# Antibody Fv substitutions against a Tsukamurella DUF7264 domain-containing protein

Target sequence: MSSPLGGGATLLTHRPVKAVIEVYPGQDMEFFLEVPAGGDPWPAGTSAELRFYASAADDAAVLATVMLEVPATGEHIYGRMESADLANLPDRAVFAVYASLPTAPTTDYLIVTGVTKPGKRG

Starting Fv: VH: QVQLVESGGGVVQPGRSLRLSCAASGFTFSKHWMHWVRQAPGKGLEWVAVIIHVFNGKSYIESVKGRFTISRDNSKNTLYLQMNSLRVEDTAVYYCALDRNKIFPSMSNWGQGTLVTVSS VL: DVVMTQSPLSLAVTLGQPASISCRSTQSLELFEGVTALNWFQQRPGQSPRRLIYKVSERDSGVPDRFSGSESGTDFTLKISRVEAEDVGLYYCMQGVTLLPTFGQGTKVEIK

The two are predicted to dock like this:
Amino acid sequence: MSSPLGGGATLLTHRPVKAVIEVYPGQDMEFFLEVPAGGDPWPAGTSAELRFYASAADDAAVLATVMLEVPATGEHIYGRMESADLANLPDRAVFAVYASLPTAPTTDYLIVTGVTKPGKRG
Amino acid sequence: QVQLVESGGGVVQPGRSLRLSCAASGFTFSKHWMHWVRQAPGKGLEWVAVIIHVFNGKSYIESVKGRFTISRDNSKNTLYLQMNSLRVEDTAVYYCALDRNKIFPSMSNWGQGTLVTVSS
Amino acid sequence: DVVMTQSPLSLAVTLGQPASISCRSTQSLELFEGVTALNWFQQRPGQSPRRLIYKVSERDSGVPDRFSGSESGTDFTLKISRVEAEDVGLYYCMQGVTLLPTFGQGTKVEIK
């Protein structure tokens, strides 16, 4: 299950896009952030990471870290999380996606923030 | 107990360099965001730079880009600000600050500051 | 850039009376549902700043309950219900919605 994400070109600002990750028990999740058609790709050498936290409070525990893949072409940011690891997340865990661009000096972005929610079943 | 102690301030001529240090204790240094914030005499607070726990990523206010470098040494629990090509308008008290929140800048704890005076 | 504008810039208050400081942002400070990145700081005379409140209304440990924060859209308010002598100083709001945080101009609180 990929995460919903908006506007690739605006992800090069210092302002994160807000998002929600729906988690379904027993299902793996793919996190996939595509650059929209006509948008600027991520510069070669960009690094990215997805982190989950217990809450947005001070000292909140880091629950999981997913190193994200950014191909040299910069066309997307991708990561995958196994269902067993997702099962360790509470409802409404906070997540953030960080990107580090290889400029001089290095420019960093907090590009996505949001919460997890349990997937709905009728 | 979180403690942040800045040092390295002083009086320098324009064009010279200074390196500020912030000795930190009471928290897991490598897992937190750290900031430099400055305050010119009689003026308000101005954020200068941050180093984040992911990638040792860095961000700077535009007026210092290319002149200042934020860095840290996790083995010494010390944050640094290398200030090159100093200008009179860089005169300020420089504070280091800690983010205990890893999601957004909130500057939960501050040091006592070190004065940098740039004058000819 | 996200610009934070405080008013008033100077406030003289009688001991024991309430004080209210406003901060306005040029953009929404909501990171995501339930989390708005607005912080308030106090700087007493001759001292470094200390954080009073984060996430609009969450008081730090050791901050008296006479301090409270609220929001309405992009307008934010710090209230002191009963001003005490130790509350003299400068107060700043700060947005943390970006990795380029910005402060308001500051509000000087004095006892008249």
């Amino acid at each position: 299950m990929s995460s919903p994400l908006g506007g690739g070109a605006t992800l090069l600002t210092h302002r994160p896009v807000k998002a929600v990750i729906e988690v379904y028990p027993g299902q793996d999740m793919e996190f996939f952030l595509e650059v929209p058609a006509g948008g600027d790709p991520w510069p070669a050498g960009t690094s990215a990471e997805l982190r989950f936290y217990a809450s947005a409070a001070d000292d909140a525990a880091v629950l999981a870290t997913v190193m994200l893949e950014v191909p040299a072409t910069g066309e997307h940011i991708y990561g995958r999380m196994e269902s067993a690891d997702l099962a360790n997340l509470p409802d409404r865990a906070v997540f953030a996606v960080y990107a580090s661009l290889p400029t001089a000096p290095t420019t960093d972005y907090l590009i996505v923030t949001g919460v997890t929610k349990p997937g709905k079943r009728g | 107990q979180v403690q942040l102690v800045e040092s390295g301030g002083g009086v320098v001529q324009p064009g010279r360099s200074l390196r500020l240090s912030c000795a930190a204790s009471g928290f897991t240094f490598s897992k937190h965001w750290m900031h430099w914030v400055r305050q010119a005499p009689g003026k308000g607070l101005e954020w200068v730079a941050v180093i984040i726990h992911v990638f040792n990523g860095k961000s700077y206010i535009e007026s210092v880009k290319g002149r200042f470098t934020i860095s840290r040494d996790n083995s010494k629990n010390t944050l640094y600000l290398q200030m090159n090509s100093l200008r009179v308008e860089d005169t300020a008290v420089y504070y280091c600050a800690l983010d205990r929140n890893k999601i957004f800048p909130s500057m939960s704890n501050w040091g006592q500051g070190t004065l940098v005076t740039v004058s000819s | 850039d996200v610009v934070m504008t405080q008013s008033p810039l100077s406030l003289a208050v009688t001991l024991g009376q309430p004080a209210s400081i406003s901060c306005r942002s040029t953009q929404s400070l909501e990171l995501f549902e339930g989390v708005t990145a607005l912080n308030w700081f106090q700087q007493r005379p001759g001292q470094s700043p200390r954080r009073l409140i984060y996430k609009v209304s969450e008081r730090d440990s050791g901050v008296p309950d006479r301090f409270s924060g609220s929001e309405s859209g992009t307008d934010f308010t710090l209230k002191i219900s009963r001003v005490e002598a130790e509350d003299v100083g400068l107060y700043y709001c700060m947005q943390g919605v970006t990795l380029l945080p910005t402060f308001g101009q500051g509000t000087k609180v004095e006892i008249k």

The site combined target strands bearing Tyr53, Val94 and Tyr98 with loops around Arg15, Asp58 and Tyr109. Binder residues are marked HC (heavy chain) or LC (light chain) and numbered sequentially along each chain; unmarked residues belong to the target. All structures and binding outcomes were computed predictions, not measurements. Each variant was built on, and compared with, the incumbent, the best design so far.

## HC I103W, CDR-H3

When HC I103W was applied, predicted binding weakened sharply. HC Ile103 had packed against Tyr53 and Val94, whereas the tryptophan variant could not be placed reliably. The indole was probably too bulky.

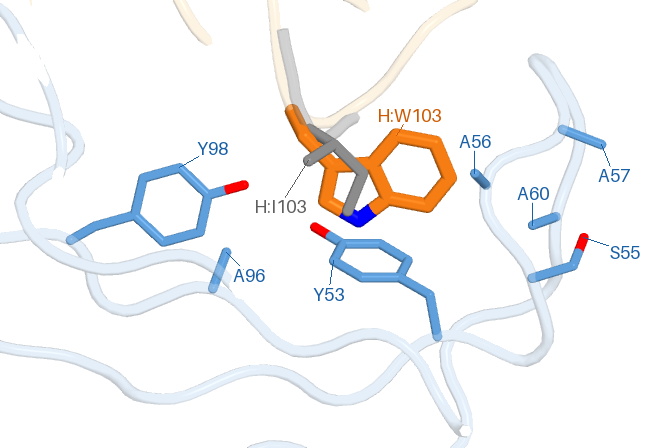
HC I103W near Tyr53, Ala56 and Tyr98, with the old side chain gray, the new one orange and target residues blue. Here and below, any dashes link polar atoms that lie close in one sampled model; the text counts only contacts that most of the models share.

## HC N56D, CDR-H2

HC N56D was predicted to bind more tightly and became the incumbent. HC Asn56 had no consistent partner, the aspartate only grazed Asp108, and LC Lys55 left Ala56. These contacts did not explain the gain.

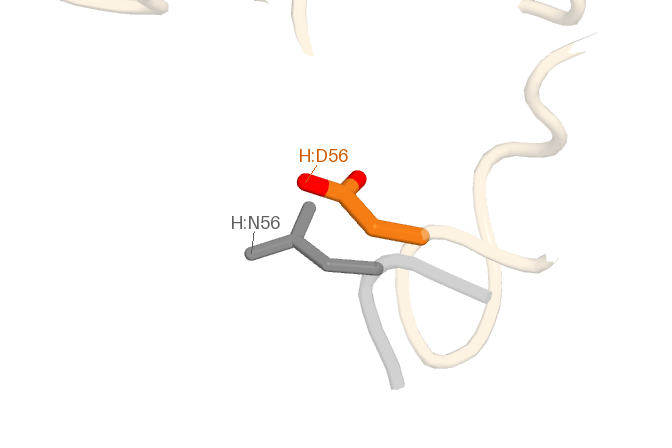
HC N56D, with no target residue close enough to draw.

## HC D56S, CDR-H2

Carrying HC D56S, the binder was expected to attach less firmly. Serine gave up the marginal approach to Asp108. Although new contacts formed elsewhere, HC His53 lost its hydrogen bond to Tyr53 and its packing on Tyr98, suggesting an indirect effect on the loop.

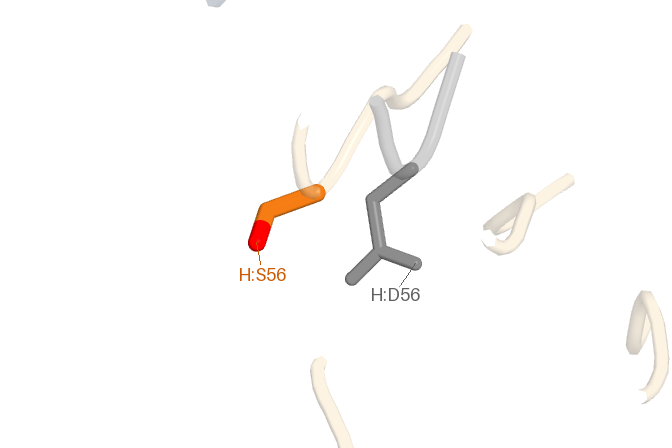
HC D56S, with no target residue within drawing range.

## LC L31Q, CDR-L1

With LC L31Q, the modeled binder appeared to hold more tightly, and the substitution was kept. Leucine had only brushed Pro16, Lys18 and Thr113; glutamine hydrogen-bonded to Thr113, plausibly a better match for this polar spot. HC Trp33, HC Val50 and HC Ser59 also gained packing on Tyr109.

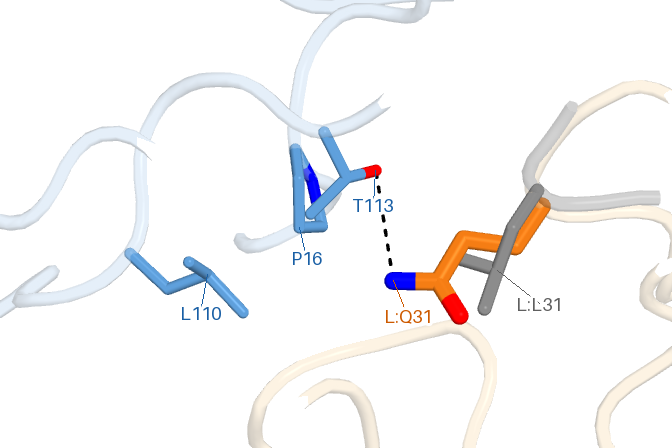
LC L31Q beside Pro16, Leu110 and Thr113.

## LC Y54L, framework

With LC Y54L, predicted binding was comparable, so the incumbent stayed. Tyrosine had packed on Asp58 and hydrogen-bonded to its backbone, while leucine scarcely reached it. A new bond from LC Lys55 to the Ala56 backbone may have compensated.

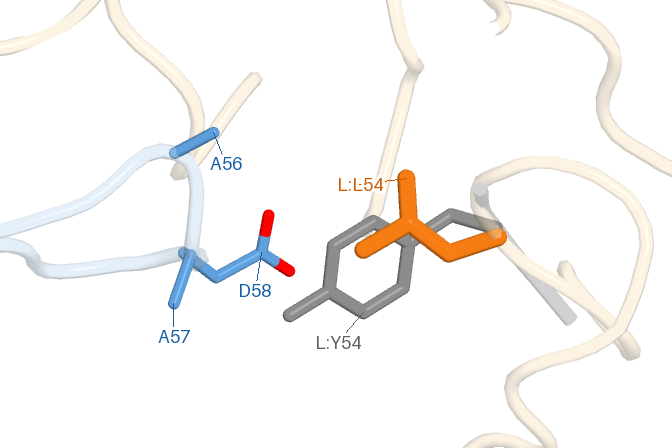
LC Y54L beside Ala56, Ala57 and Asp58.

## HC F55Q, CDR-H2

HC F55Q left a much weaker predicted binder. The phenyl ring had covered Ser47, Ala48, Glu49, Tyr98, Ala99 and Ser100, and glutamine held none of them consistently. A flexible amide was apparently a poor replacement for a flat, nonpolar face on these strands.

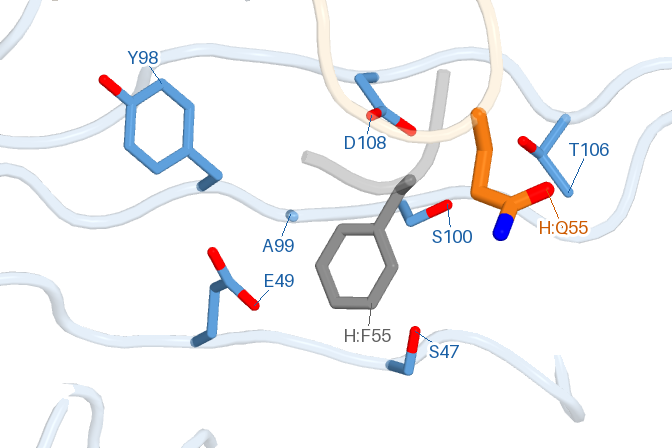
HC F55Q near Ser47, Glu49, Tyr98 and Ser100.

## HC F55W, CDR-H2

When HC F55W was applied, predicted binding fell steeply. Tryptophan kept the phenylalanine's partners except Ala99, but HC Trp33, HC Val50 and HC Ile52 came off Tyr109. Aromaticity alone seemed insufficient; the larger ring may have shifted the heavy chain.

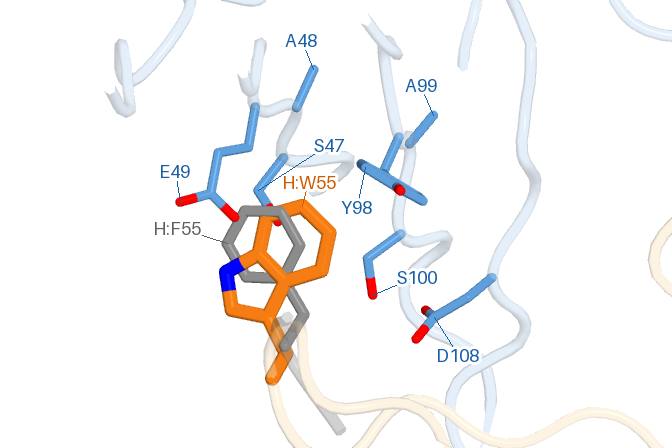
HC F55W near Ser47, Ala48, Tyr98 and Ala99.

## HC K58T, CDR-H2

HC K58T was predicted to be looser than the incumbent. Lysine had skimmed Thr106, Thr107 and Tyr109, whereas threonine made a backbone-to-backbone hydrogen bond with Thr106. Heavy-chain packing on Tyr109 was lost, which perhaps outweighed the new bond.

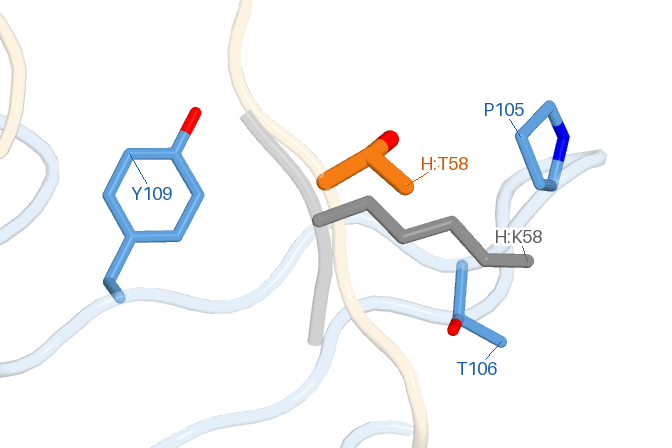
HC K58T beside Pro105, Thr106 and Tyr109.

## HC F104G, CDR-H3

Carrying HC F104G, the binder was expected to hold less firmly. Phenylalanine had only grazed Ala56, and glycine only grazed Leu110. However, LC Gln31 lost its bond to Thr113 and LC Tyr54 its bond to Asp58. The ring may have braced the loops, which glycine could not do.

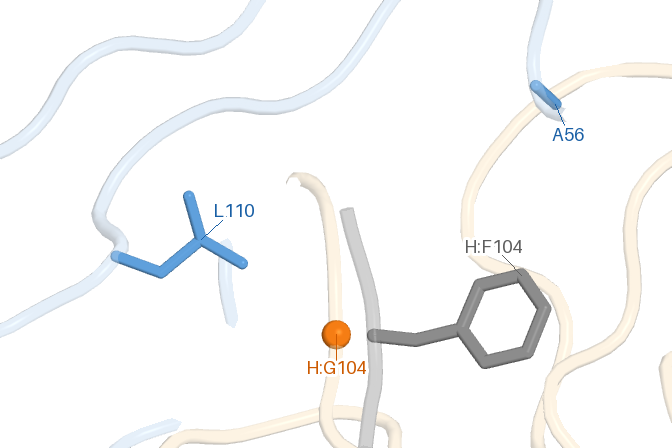
HC F104G near Ala56 and Leu110.

## HC R100L, CDR-H3

With HC R100L, modeled binding appeared weaker. Leucine preserved the packing on Asp58 and Asp59 and the backbone bond to Asp59, but not arginine's salt bridge to Asp59. This acidic loop probably favored a positive charge, though hydrogen bonds from HC Asn101 and LC Gln31 also disappeared.

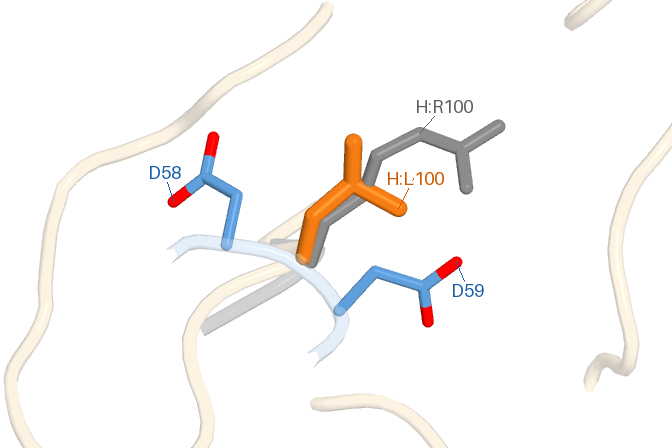
HC R100L beside Asp58 and Asp59.

## HC S59Y, CDR-H2

With HC S59Y, binding was predicted to be poorer. Serine had rested against Tyr109; tyrosine reached His14 and hydrogen-bonded to the backbone of Asp108 and Tyr109. Its bulk may have displaced HC Trp33, HC Val50 and HC Ile52, which all lost Tyr109.

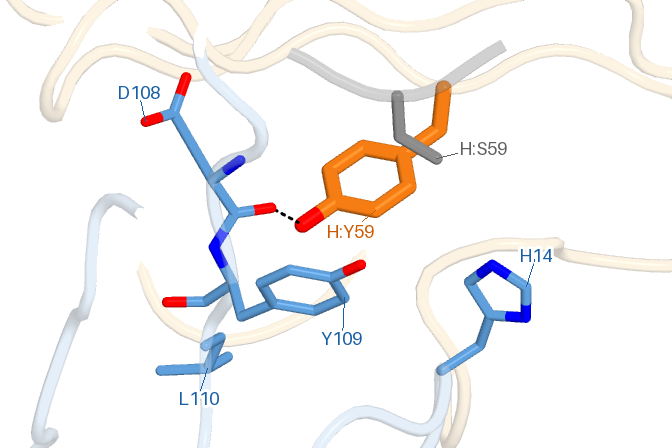
HC S59Y among His14, Asp108, Tyr109 and Leu110.

## HC I103V, CDR-H3

HC I103V left an about equally good predicted binder and was not carried forward. Valine kept Tyr53 and exchanged Val94 for Ala56. Together with the tryptophan result, this suggested room for a compact, branched side chain.

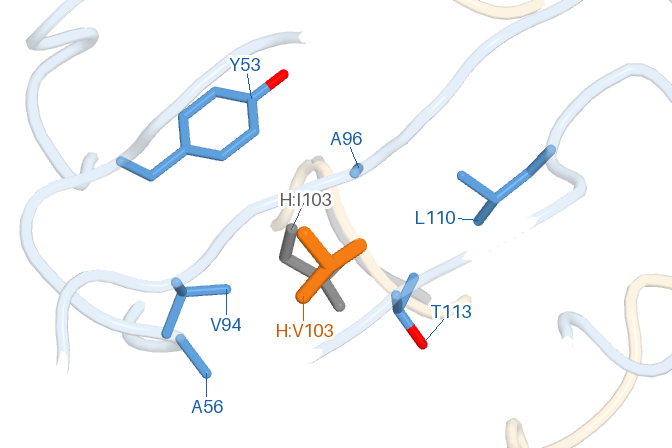
HC I103V near Tyr53, Ala56 and Val94.

## HC K102N, CDR-H3

When HC K102N was applied, predicted binding weakened. The backbone bond to Tyr98 survived, but lysine's packing on Tyr53 gave way to another backbone hydrogen bond, and heavy-chain packing on Tyr98 and Tyr109 diminished. Lysine's long methylene chain probably suited the Tyr53 ring better than a short amide.

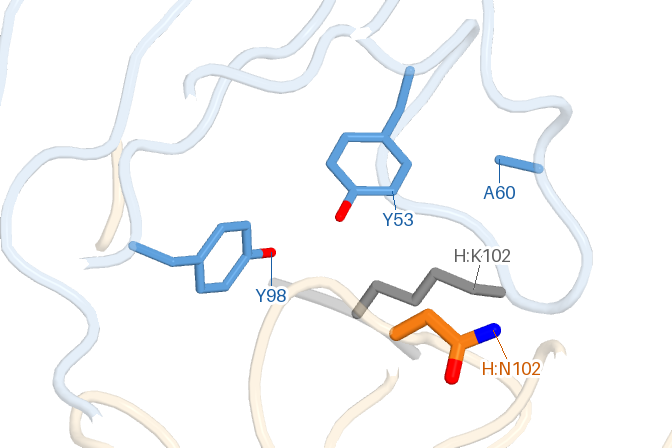
HC K102N near Tyr53, Ala60 and Tyr98.

## LC F32W, CDR-L1

LC F32W was predicted to bind more loosely than the incumbent. Tryptophan retained Val94, Thr113, Gly114 and Val115 but lost phenylalanine's contact with Lys18. Heavy-chain packing on Tyr109 also dropped away, so the larger ring may have altered how the Fv sat.

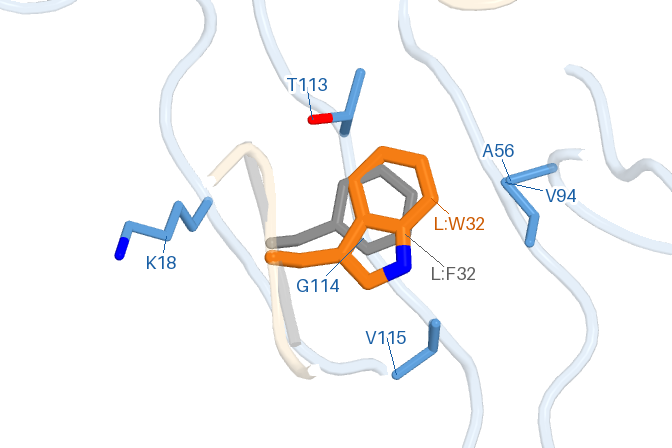
LC F32W near Lys18, Val94, Thr113 and Val115.

## LC Y54R, framework

Carrying LC Y54R, the binder was expected to attach less firmly. Arginine replaced tyrosine's bond to the Asp58 backbone with a salt bridge, while heavy-chain packing on Tyr109 was lost. Since leucine was tolerated, the missing bond seemed an unlikely cause. LC Arg51 already paired with Asp58, and a second cation may have been hard to accommodate.

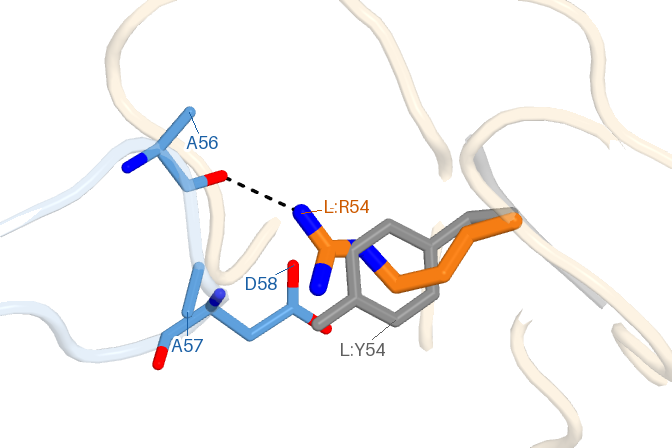
LC Y54R beside Ala56, Ala57 and Asp58.

## HC D99N, CDR-H3

With HC D99N, the modeled binder appeared to hold more tightly and became the incumbent. HC Asp99 had sat close to the like-charged Asp58. Asparagine made no consistent contact, so the gain probably came from relieved repulsion. LC Lys55 also regained Ala56, and LC Leu99 picked up Pro16.

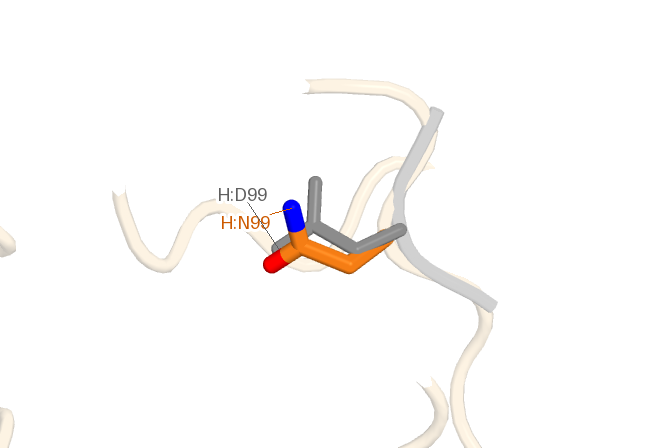
HC D99N, with no target residue near enough to show.

## The resulting design

The best design combined HC N56D, LC L31Q and HC D99N. It was predicted to bind far better than the starting Fv, with a confidently modeled interface.

Final Fv: VH: QVQLVESGGGVVQPGRSLRLSCAASGFTFSKHWMHWVRQAPGKGLEWVAVIIHVFDGKSYIESVKGRFTISRDNSKNTLYLQMNSLRVEDTAVYYCALNRNKIFPSMSNWGQGTLVTVSS VL: DVVMTQSPLSLAVTLGQPASISCRSTQSLEQFEGVTALNWFQQRPGQSPRRLIYKVSERDSGVPDRFSGSESGTDFTLKISRVEAEDVGLYYCMQGVTLLPTFGQGTKVEIK

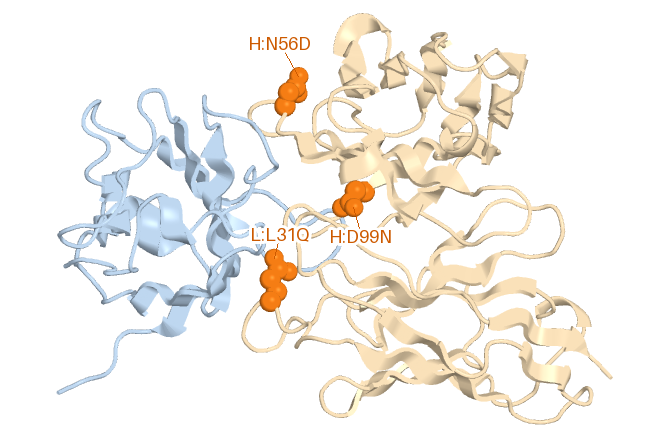
The whole final complex, with the target pale blue, the binder pale orange and side chains that differ from the start as orange spheres.

## What the predictions favored

The strands favored closely fitted packing: phenylalanine at HC 55 over Ser47–Glu49 and Tyr98–Ser100, phenylalanine at LC 32 over Val94 and Thr113–Val115, and isoleucine or valine at HC 103 beside lysine at HC 102 against Tyr53. Tryptophan was disfavored at HC 55, HC 103 and LC 32.

The Asp58–Asp59 loop favored arginine at HC 100 and a neutral amide over an acid at HC 99. LC 54 accepted tyrosine or leucine, but arginine fared worse. Thr113 favored a hydrogen-bonding glutamine at LC 31. The His14–Arg15 contacts from CDR-L1 and CDR-L3 persisted in the final design, though their importance was not directly tested.

Despite little direct contact, aspartate was preferred at HC 56, lysine at HC 58 and phenylalanine at HC 104. Finally, the predictions favored keeping HC Trp33, HC Val50, HC Ile52 and a small HC Ser59 against Tyr109. Variants that traded this packing for a new hydrogen bond or salt bridge were predicted to bind less well.